# Swapping side chains in a nanobody against an orphan protein from *Photobacterium profundum*

The target is an orphan protein from *Photobacterium profundum*, possibly a single domain of it.

Target sequence: MVTLVISCSVSAGNIVTDKALALESAKLAYVKLNHRVDICLGKKEREIDITDLWLLKQPIEKQKAIVFVLLKYAEDKCAQNEENAYIKAIFDLAVLGDRKALDEYIELSQYGNLDDNIRDLLDGVSKKEIERLSVTDEYSTPFNIISAFN

Starting nanobody, the binder: EVQLQASGGGFVQPGGSLRLSCAASGYIYRPPPMGWFRQAPGKEREFVSAIGTALIPGTYYADSVKGRFTISRDNSKNTVYLQMNSLRAEDTATYYCAPGRGGILSTRLADYGYWGQGTQVTVSS

Computed backbone of the complex, before any changes:
Amino acid sequence: MVTLVISCSVSAGNIVTDKALALESAKLAYVKLNHRVDICLGKKEREIDITDLWLLKQPIEKQKAIVFVLLKYAEDKCAQNEENAYIKAIFDLAVLGDRKALDEYIELSQYGNLDDNIRDLLDGVSKKEIERLSVTDEYSTPFNIISAFN
Amino acid sequence: EVQLQASGGGFVQPGGSLRLSCAASGYIYRPPPMGWFRQAPGKEREFVSAIGTALIPGTYYADSVKGRFTISRDNSKNTVYLQMNSLRAEDTATYYCAPGRGGILSTRLADYGYWGQGTQVTVSS
């Protein structure tokens, strides 16, 4: 069991199956990431109250954009370790000649860019204040954004 | 909880076509396998089609739709499609899309979750 992780190049298998071993490692990392994402999605049931004075001073549409970005940071943080392990595993697979999962990942990453409208609403908003909020108890784990603005 | 909403349903004559869409907007950096299911009034939800990913490739179809329906995936839009051709009255149902739990590609209803409202397809003469 631990040998599989330690010897991702040659253990338990033989050299002829290095790509096959890398594929199975990537599938395992994929399953672990999916399990973690399910947990992170469940955390979005958590309700929050907006009480920060700086945030409350912003126009309501900017408040919504700021809180949306905070949620995205929290989601990314929640599964970060599992996602990093997945990225490593599909990169290793790509080095061995199977790029399909890495190419898929890159294509989907381009889809995830912020909407132009949200990006525009954040123009002129203090990045320092967003970063400060992102590490607070309220905003550092996923939460229910809909209920926050009722 | 994330729920995937199918769209694109409607009324169509027998022999007609429809294209259903399912946007997977929850977590975008690793797409799950996706399945289409349908439920007619008074019947249990049944498997229609499923599609995998680069790591877990494959497409599956219920026998009743093979040759008429085609499932596809467009990662640039994070969207899965079900092209339904040669529609029949028995295809009338509410159609649902859902991700495979834990990244599973399967034909079993129990392996899917996060159900949304679905989209109605009505095929009538």
């Amino acid at each position: 069991m631990v040998t599989l992780v330690i010897s991702c190049s040659v253990s338990a298998g033989n050299i002829v199956t290095d790509k096959a071993l890398a594929l199975e490692s990537a599938k395992l990392a994929y399953v672990k990431l999916n399990h973690r994402v399910d947990i992170c999605l469940g955390k979005k049931e958590r309700e929050i109250d907006i009480t920060d004075l700086w945030l409350l001073k912003q126009p309501i549409e900017k408040q919504k954009a700021i809180v949306f970005v905070l949620l995205k940071y929290a989601e990314d943080k929640c599964a970060q370790n599992e996602e990093n392990a997945y990225i490593k595993a599909i990169f290793d697979l790509a080095v061995l000649g199977d790029r399909k999962a890495l190419d898929e990942y890159i294509e989907l990453s381009q889809y995830g860019n912020l909407d132009d409208n949200i990006r525009d609403l954040l123009d002129g908003v203090s990045k320092k204040e967003i970063e400060r909020l992102s590490v607070t108890d309220e905003y550092s784990t996923p939460f229910n954004i809909i209920s926050a603005f009722n | 909880e994330v729920q995937l909403q199918a769209s694109g349903g409607g009324f169509v004559q027998p022999g007609g076509s429809l294209r259903l869409s399912c946007a997977a907007s929850g977590y975008i950096y690793r797409p799950p396998p996706m399945g289409w299911f349908r439920q007619a009034p008074g019947k249990e939800r049944e498997f229609v089609s499923a599609i995998g990913t680069a790591l877990i490739p494959g497409t599956y179809y219920a026998d009743s739709v093979k040759g008429r329906f085609t499932i596809s995936r467009d990662n640039s839009k994070n969207t899965v499609y079900l092209q339904m051709n040669s529609l029949r009255a028995e295809d009338t149902a509410t159609y649902y899309c859902a991700p495979g739990r834990g990244g599973i590609l399967s034909t079993r209803l129990a392996d899917y979750g996060y159900w949304g409202q679905g989209t109605q397809v009505t095929v009538s003469s």

Everything below, structures and outcomes alike, is computed; no laboratory binding measurement stands behind any of it. Residues are numbered sequentially along each chain.

## Tyr29, Ala54 and Tyr114: one position from each CDR

The first round makes the swap Tyr29Ser in CDR1 of the binder. It is predicted to be neutral, so the working design stays as it is. Tyr29 packs against the target's Tyr105, whereas Ser29 only grazes Leu108 and Ser109. Losing an aromatic ring at no predicted cost suggests that this contact contributes little here.

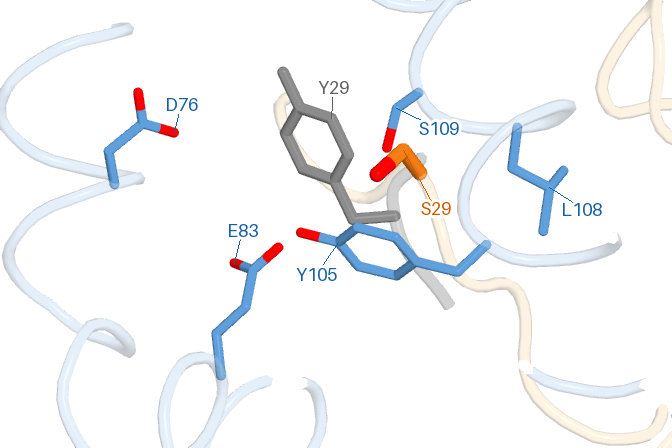
Close-up of Tyr29Ser, with the old side chain in gray, the new one in orange and the target's Asp76, Glu83, Tyr105, Leu108 and Ser109 in blue. In every panel, a dashed line is a polar contact in that particular model; the description keeps to bonds found in a majority of the models.

Next comes Ala54Leu, in CDR2. The variant ranks worse than the working design and is set aside. Ala54 packs on the target's Lys100, Ala101 and Glu104, and its backbone hydrogen-bonds to Glu104. With leucine, the model no longer settles on a trustworthy placement, so there are no new contacts to read. Leucine is bulkier than alanine, and crowding is a plausible reason.

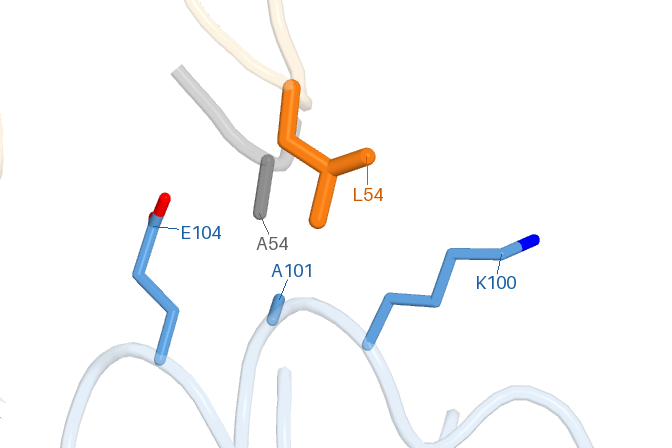
Close-up of Ala54Leu beside the target's Lys100, Ala101 and Glu104.

In CDR3, the next swap is Tyr114Asn. Computed binding is essentially unchanged, and the working design is kept. Tyr114 packs on the target's Asp38 and hydrogen-bonds to it; Asn114 holds no lasting contact. Elsewhere, the binder's Tyr29 now packs on Val37 and Glu75, with a side-chain hydrogen bond to the backbone of Glu75. These gains may offset what is lost at Asp38.

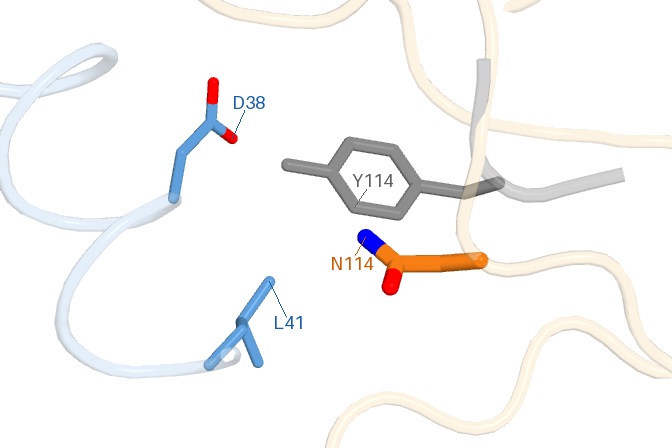
Close-up of Tyr114Asn, with the target's Asp38 and Leu41.

## Around Asp38 and the edges of CDR1 and CDR2

Gly102Arg places a long, positively charged side chain in CDR3. The result is predicted to be neutral, and the swap is not carried forward. Gly102 sits lightly against the target's Val31, Asn34 and Asp38. Arg102 packs on His35, and its backbone hydrogen-bonds to Asp38. No salt bridge with Asp38 appears, which may be why the added charge brings no predicted gain.

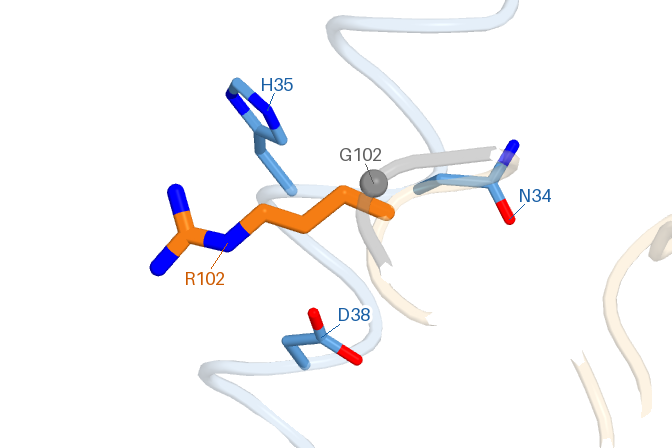
Close-up of Gly102Arg, with the target's Asn34, His35 and Asp38.

At position 28 of CDR1, the swap is Ile28Asp. It ranks level with the working design, which therefore stands. Ile28 makes only slight contact with the target's Tyr111, and Asp28 makes equally slight contact with Lys72 and Gly112. An acid near a lysine could in principle pair with it, but no such pairing is modelled, which fits the flat result.

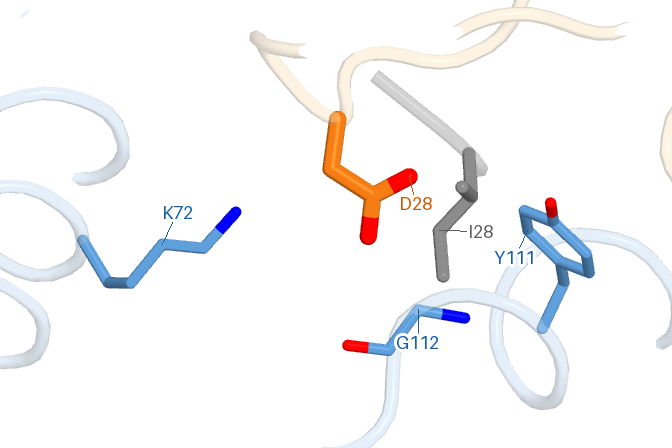
Close-up of Ile28Asp, the old binder laid onto the new pose, with the target's Lys72, Tyr111 and Gly112.

The next round returns to CDR2 with Ala54Trp. Computed binding goes down, and Ala54 is retained. Trp54 keeps the backbone hydrogen bond to the target's Glu104 and the packing on Lys100 and Ala101. It also packs on Asp98 and hydrogen-bonds to it, but gives up packing on Glu104. The added contacts do not pay off in the prediction; as with leucine, the likeliest explanation is that a large side chain fits poorly here.

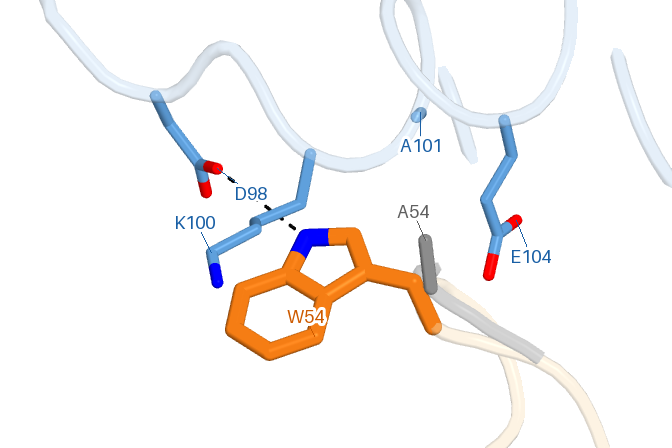
Close-up of Ala54Trp, with the target's Asp98, Lys100, Ala101 and Glu104.

Gly103Arg tries arginine one position further along CDR3. This variant ranks worse and is dropped. Gly103 barely meets the target's Tyr30 and Asn34. Arg103 packs on Asn34 and forms a salt bridge with Asp38, but the binder's Tyr114 loses its hydrogen bond to that same aspartate. The new charge pair may be displacing an existing interaction rather than adding to it.

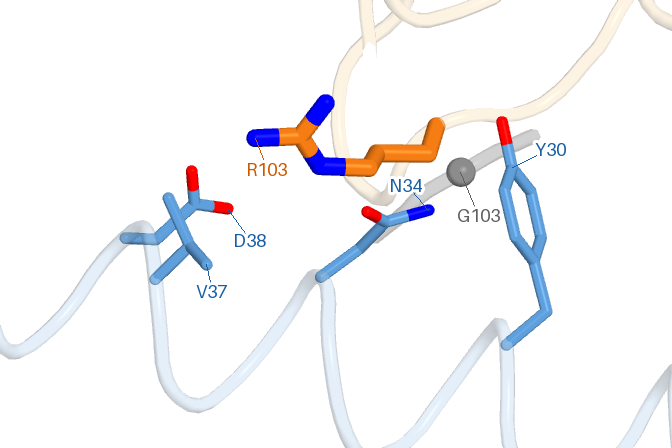
Close-up of Gly103Arg, with the target's Tyr30, Asn34, Val37 and Asp38.

Tyr114Ala then cuts the CDR3 tyrosine back to a methyl group. The swap is predicted to be neutral, and the working design does not change. Tyr114's packing and hydrogen bond at the target's Asp38 both vanish, and Ala114 keeps no stable contact. Together with the asparagine result, this suggests that tyrosine's contact with Asp38 adds little in this version of the binder.

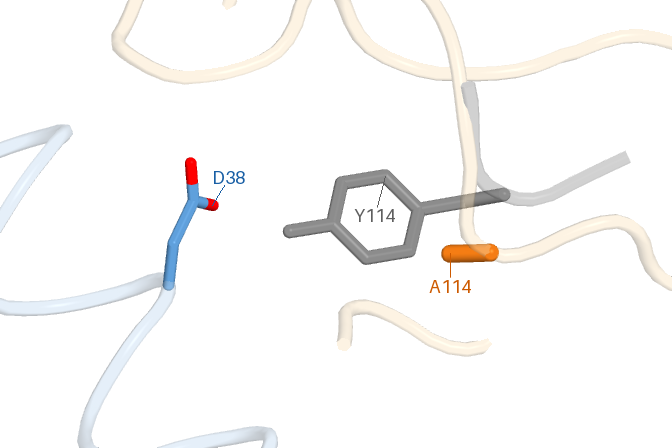
Close-up of Tyr114Ala, with the target's Asp38.

## The CDR1 tip, Leu55 and Tyr114

Pro31Leu changes the tip of CDR1. It ranks better than the working design and is carried forward. The contacts do not explain why: Pro31 packs on the target's Glu104 and Leu108 and makes a backbone hydrogen bond to Tyr30, while Leu31 only brushes Tyr30 and Leu108.

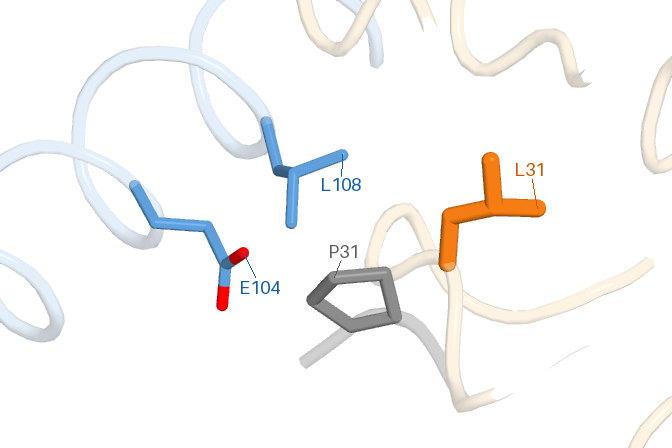
Close-up of Pro31Leu, with the target's Glu104 and Leu108.

With Leu31 in place, Tyr29Trp is tested on its CDR1 neighbor. Computed binding holds steady, so Tyr29 remains. In the current working design, Tyr29 packs on the target's Glu83 and hydrogen-bonds to it; Trp29 has only a faint contact with Leu108. As with serine, the lost contacts carry no predicted penalty, which suggests that this position is tolerant.

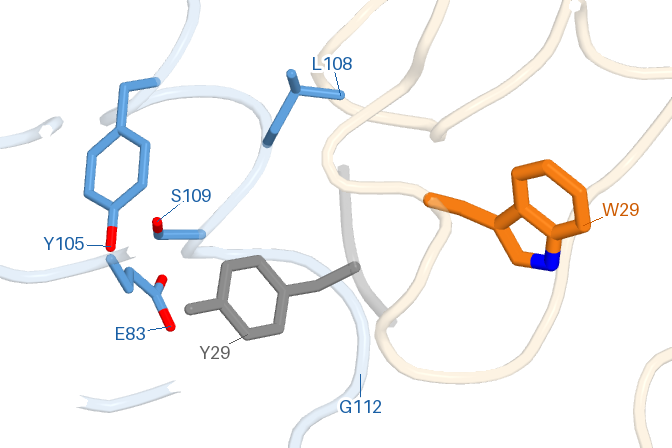
Close-up of Tyr29Trp, with the target's Glu83, Tyr105, Leu108, Ser109 and Gly112.

Leu55Trp enlarges a CDR2 side chain. It is predicted to be strongly deleterious, ranking far worse, and is rejected. Leu55 packs on the target's Ala26, Tyr30, Tyr86 and Ala101, a largely nonpolar setting that suits it. With tryptophan, the model finds no placement it can trust. The site probably lacks room for the larger ring system.

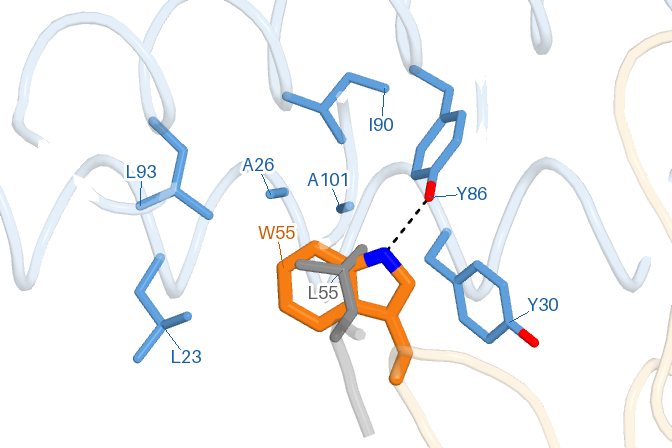
Close-up of Leu55Trp, with the target's Leu23, Ala26, Tyr30, Tyr86, Ile90, Leu93 and Ala101.

Position 114 in CDR3 comes up again with Tyr114Trp. Computed binding goes up, and tryptophan joins the working design. Tyr114 hydrogen-bonds to the target's Asp38 and packs on Asp38 and Leu41; Trp114 does all of this and also packs on Gly42. Elsewhere in the binder, Tyr27 now packs on Cys40, Arg101 packs on Asp38, and Thr53 hydrogen-bonds to Tyr30. Tryptophan's larger aromatic surface may help, though the share owed to these neighboring gains is unclear.

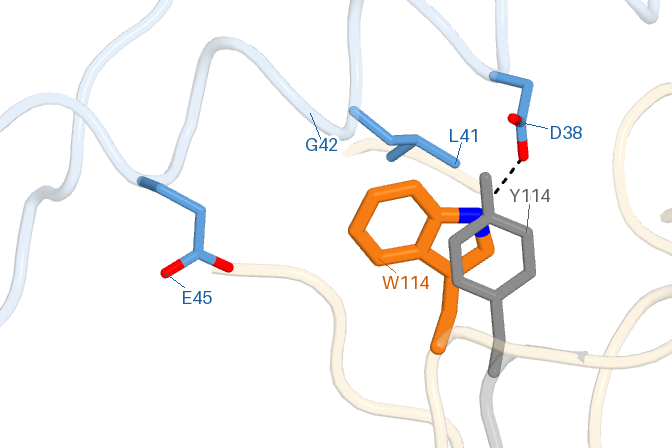
Close-up of Tyr114Trp, with the target's Asp38, Leu41, Gly42 and Glu45.

## CDR1 from 28 to 31, and position 114

Leu31Phe puts an aromatic ring at the CDR1 tip. The variant ranks worse, and Leu31 stays. Phe31 packs on the target's Leu108, which Leu31 only skims. Around it, the binder's Tyr29 gains packing on Glu83, and Arg30 gains packing on Leu33 and Val37. In exchange, Arg30 loses its packing and hydrogen bond at Tyr105, and Glu1 loses its packing on Ile146. The disturbed neighbors may outweigh the better local packing.

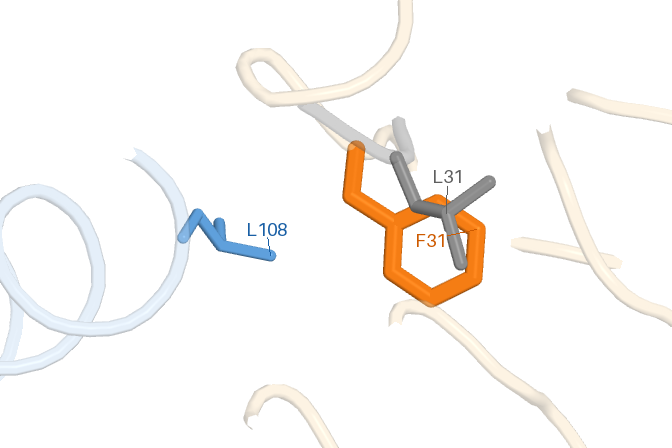
Close-up of Leu31Phe, with the target's Leu108.

Leu31Pro restores the original residue at that position, now alongside Trp114. It is predicted to be deleterious, and the working design keeps leucine. Pro31 packs on the target's Leu108, Tyr29 gains packing on Val37, and Gly102 gains a backbone hydrogen bond to Asp38. Against that, Glu1 leaves Ile146, and Tyr27 leaves Val37 and Cys40. The contacts point both ways and do not settle the reason, but leucine is again favored over proline.

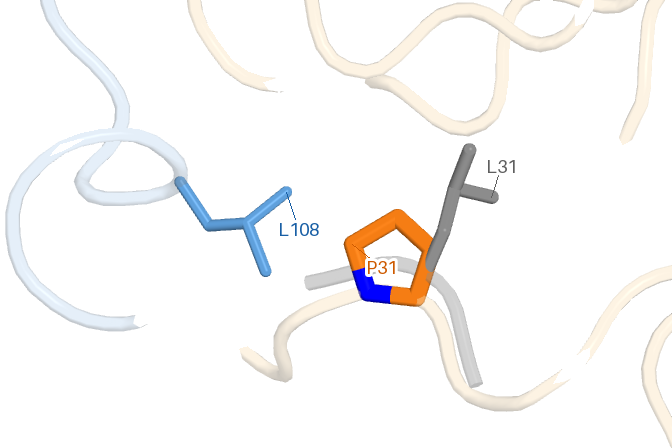
Close-up of Leu31Pro, with the target's Leu108.

Ile28Thr trades a greasy CDR1 side chain for a small polar one. It ranks better and becomes part of the working design. Ile28 packs on the target's Leu41, while Thr28 packs on Glu75 and hydrogen-bonds to it. Gly26 also gains a backbone hydrogen bond to Lys44, and Tyr29 takes over packing on Val37 and Cys40 as Tyr27 gives it up. Glu1 loses Ile146. A plausible reason is that threonine, polar but uncharged, suits the acidic Glu75 better than isoleucine does.

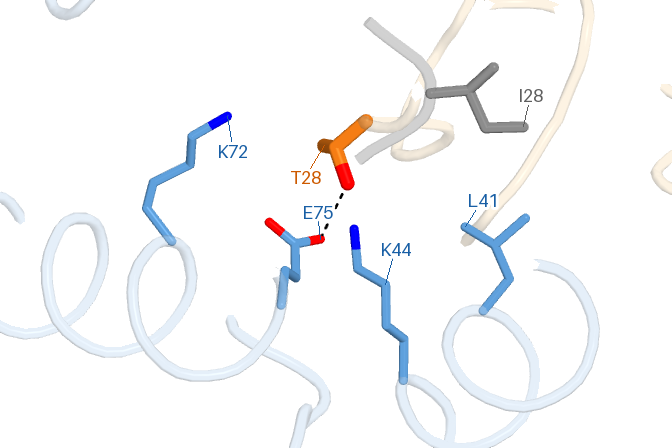
Close-up of Ile28Thr, with the target's Leu41, Lys44, Lys72 and Glu75.

Arg30Leu removes a positive charge from CDR1. Computed binding goes down, and arginine is kept. Arg30 forms a salt bridge with the target's Glu83, hydrogen-bonds to Tyr105 and Ser109, and packs on Tyr105, Leu108 and Ser109. Leu30 packs on the target's Tyr30 and Leu33 instead. A nonpolar side chain cannot replace the charge pairing or the hydrogen bonds, which probably accounts for the drop.

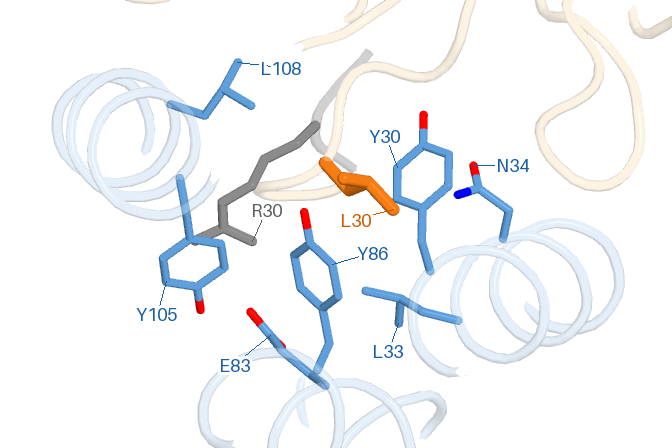
Close-up of Arg30Leu, with the target's Tyr30, Leu33, Asn34, Glu83, Tyr86, Tyr105 and Leu108.

Trp114Tyr brings back the original CDR3 tyrosine beside Leu31 and Thr28. It ranks far worse, and Trp114 stays. Tyr114 still packs on the target's Leu41 but loses both the hydrogen bond and the packing at Asp38. Gly102 gains a backbone hydrogen bond to Asp38, while Arg101 stops packing there and Thr53 loses its packing and hydrogen bond at Tyr30. The smaller ring may hold this corner less firmly, with the neighbors' losses adding to the effect.

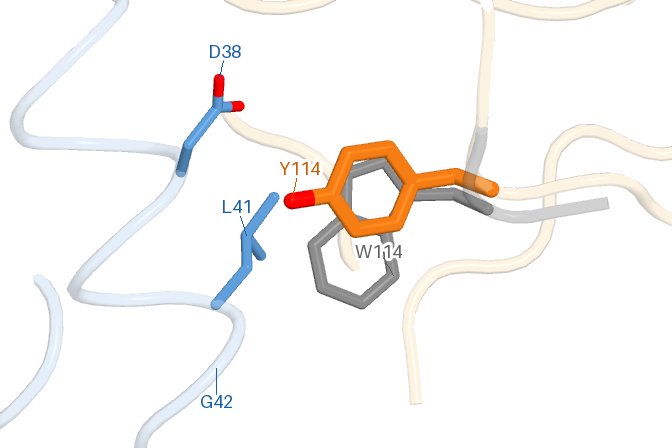
Close-up of Trp114Tyr, with the target's Asp38, Leu41 and Gly42.

The best design overall is therefore the starting nanobody with Ile28Thr/Pro31Leu/Tyr114Trp. It ranks far better than the start, and its modelled interface is a confident one.

Final nanobody: EVQLQASGGGFVQPGGSLRLSCAASGYTYRLPPMGWFRQAPGKEREFVSAIGTALIPGTYYADSVKGRFTISRDNSKNTVYLQMNSLRAEDTATYYCAPGRGGILSTRLADYGWWGQGTQVTVSS

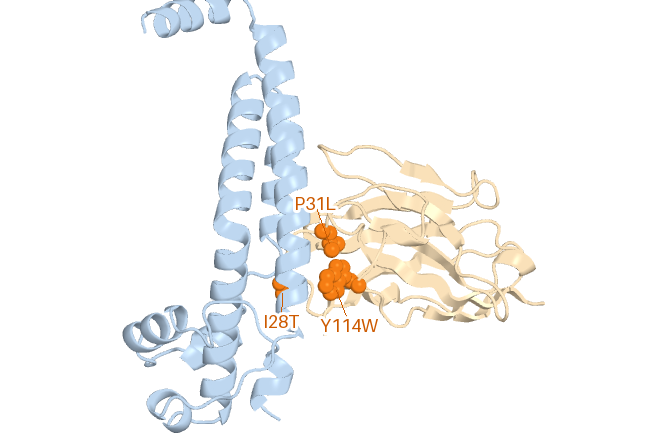
The whole final complex, with the target in pale blue, the binder in pale orange and the side chains that differ from the start as orange spheres.

## What this target wants from a binder

The predictions favor a compact CDR2. Position 54 should stay small: alanine sits against the target's Lys100, Ala101 and Glu104, and both leucine and tryptophan rank worse. Position 55 suits leucine, which packs among Ala26, Lys27, Tyr30, Tyr86 and Ala101; tryptophan there is best avoided.

In CDR1, position 30 calls for a positive charge that can reach Glu83, with hydrogen bonds to Tyr105 and Ser109; leucine falls short. Position 28 favors a small, uncharged polar residue: threonine reaches Glu75 and ranks better than isoleucine, while aspartate, tried in the starting design, gains nothing over it. Position 31 favors leucine over proline in two different backgrounds, and over phenylalanine in one, for reasons the contacts leave open. Position 29 looks tolerant, though its swaps were tried only before Trp114 and Thr28 were in place.

In CDR3, position 114 favors tryptophan, facing Asp38 and Leu41. Its value seems to depend on its surroundings: asparagine and alanine cost nothing in the starting design, yet tyrosine is strongly disfavored in the finished one. Arginine nearby needs care. It is neutral at 102 and unfavorable at 103, where it reaches Asp38 but disturbs residue 114. The final model already has Arg101 in a salt bridge with Asp38, though that residue was never varied.

The broader lesson is that new contacts alone do not predict a better rank. Trp54 and Arg103 both gain interactions and rank worse, while Leu31 touches less than proline and ranks better. What the predictions favor is a side chain whose size and charge suit its site without unsettling its neighbors.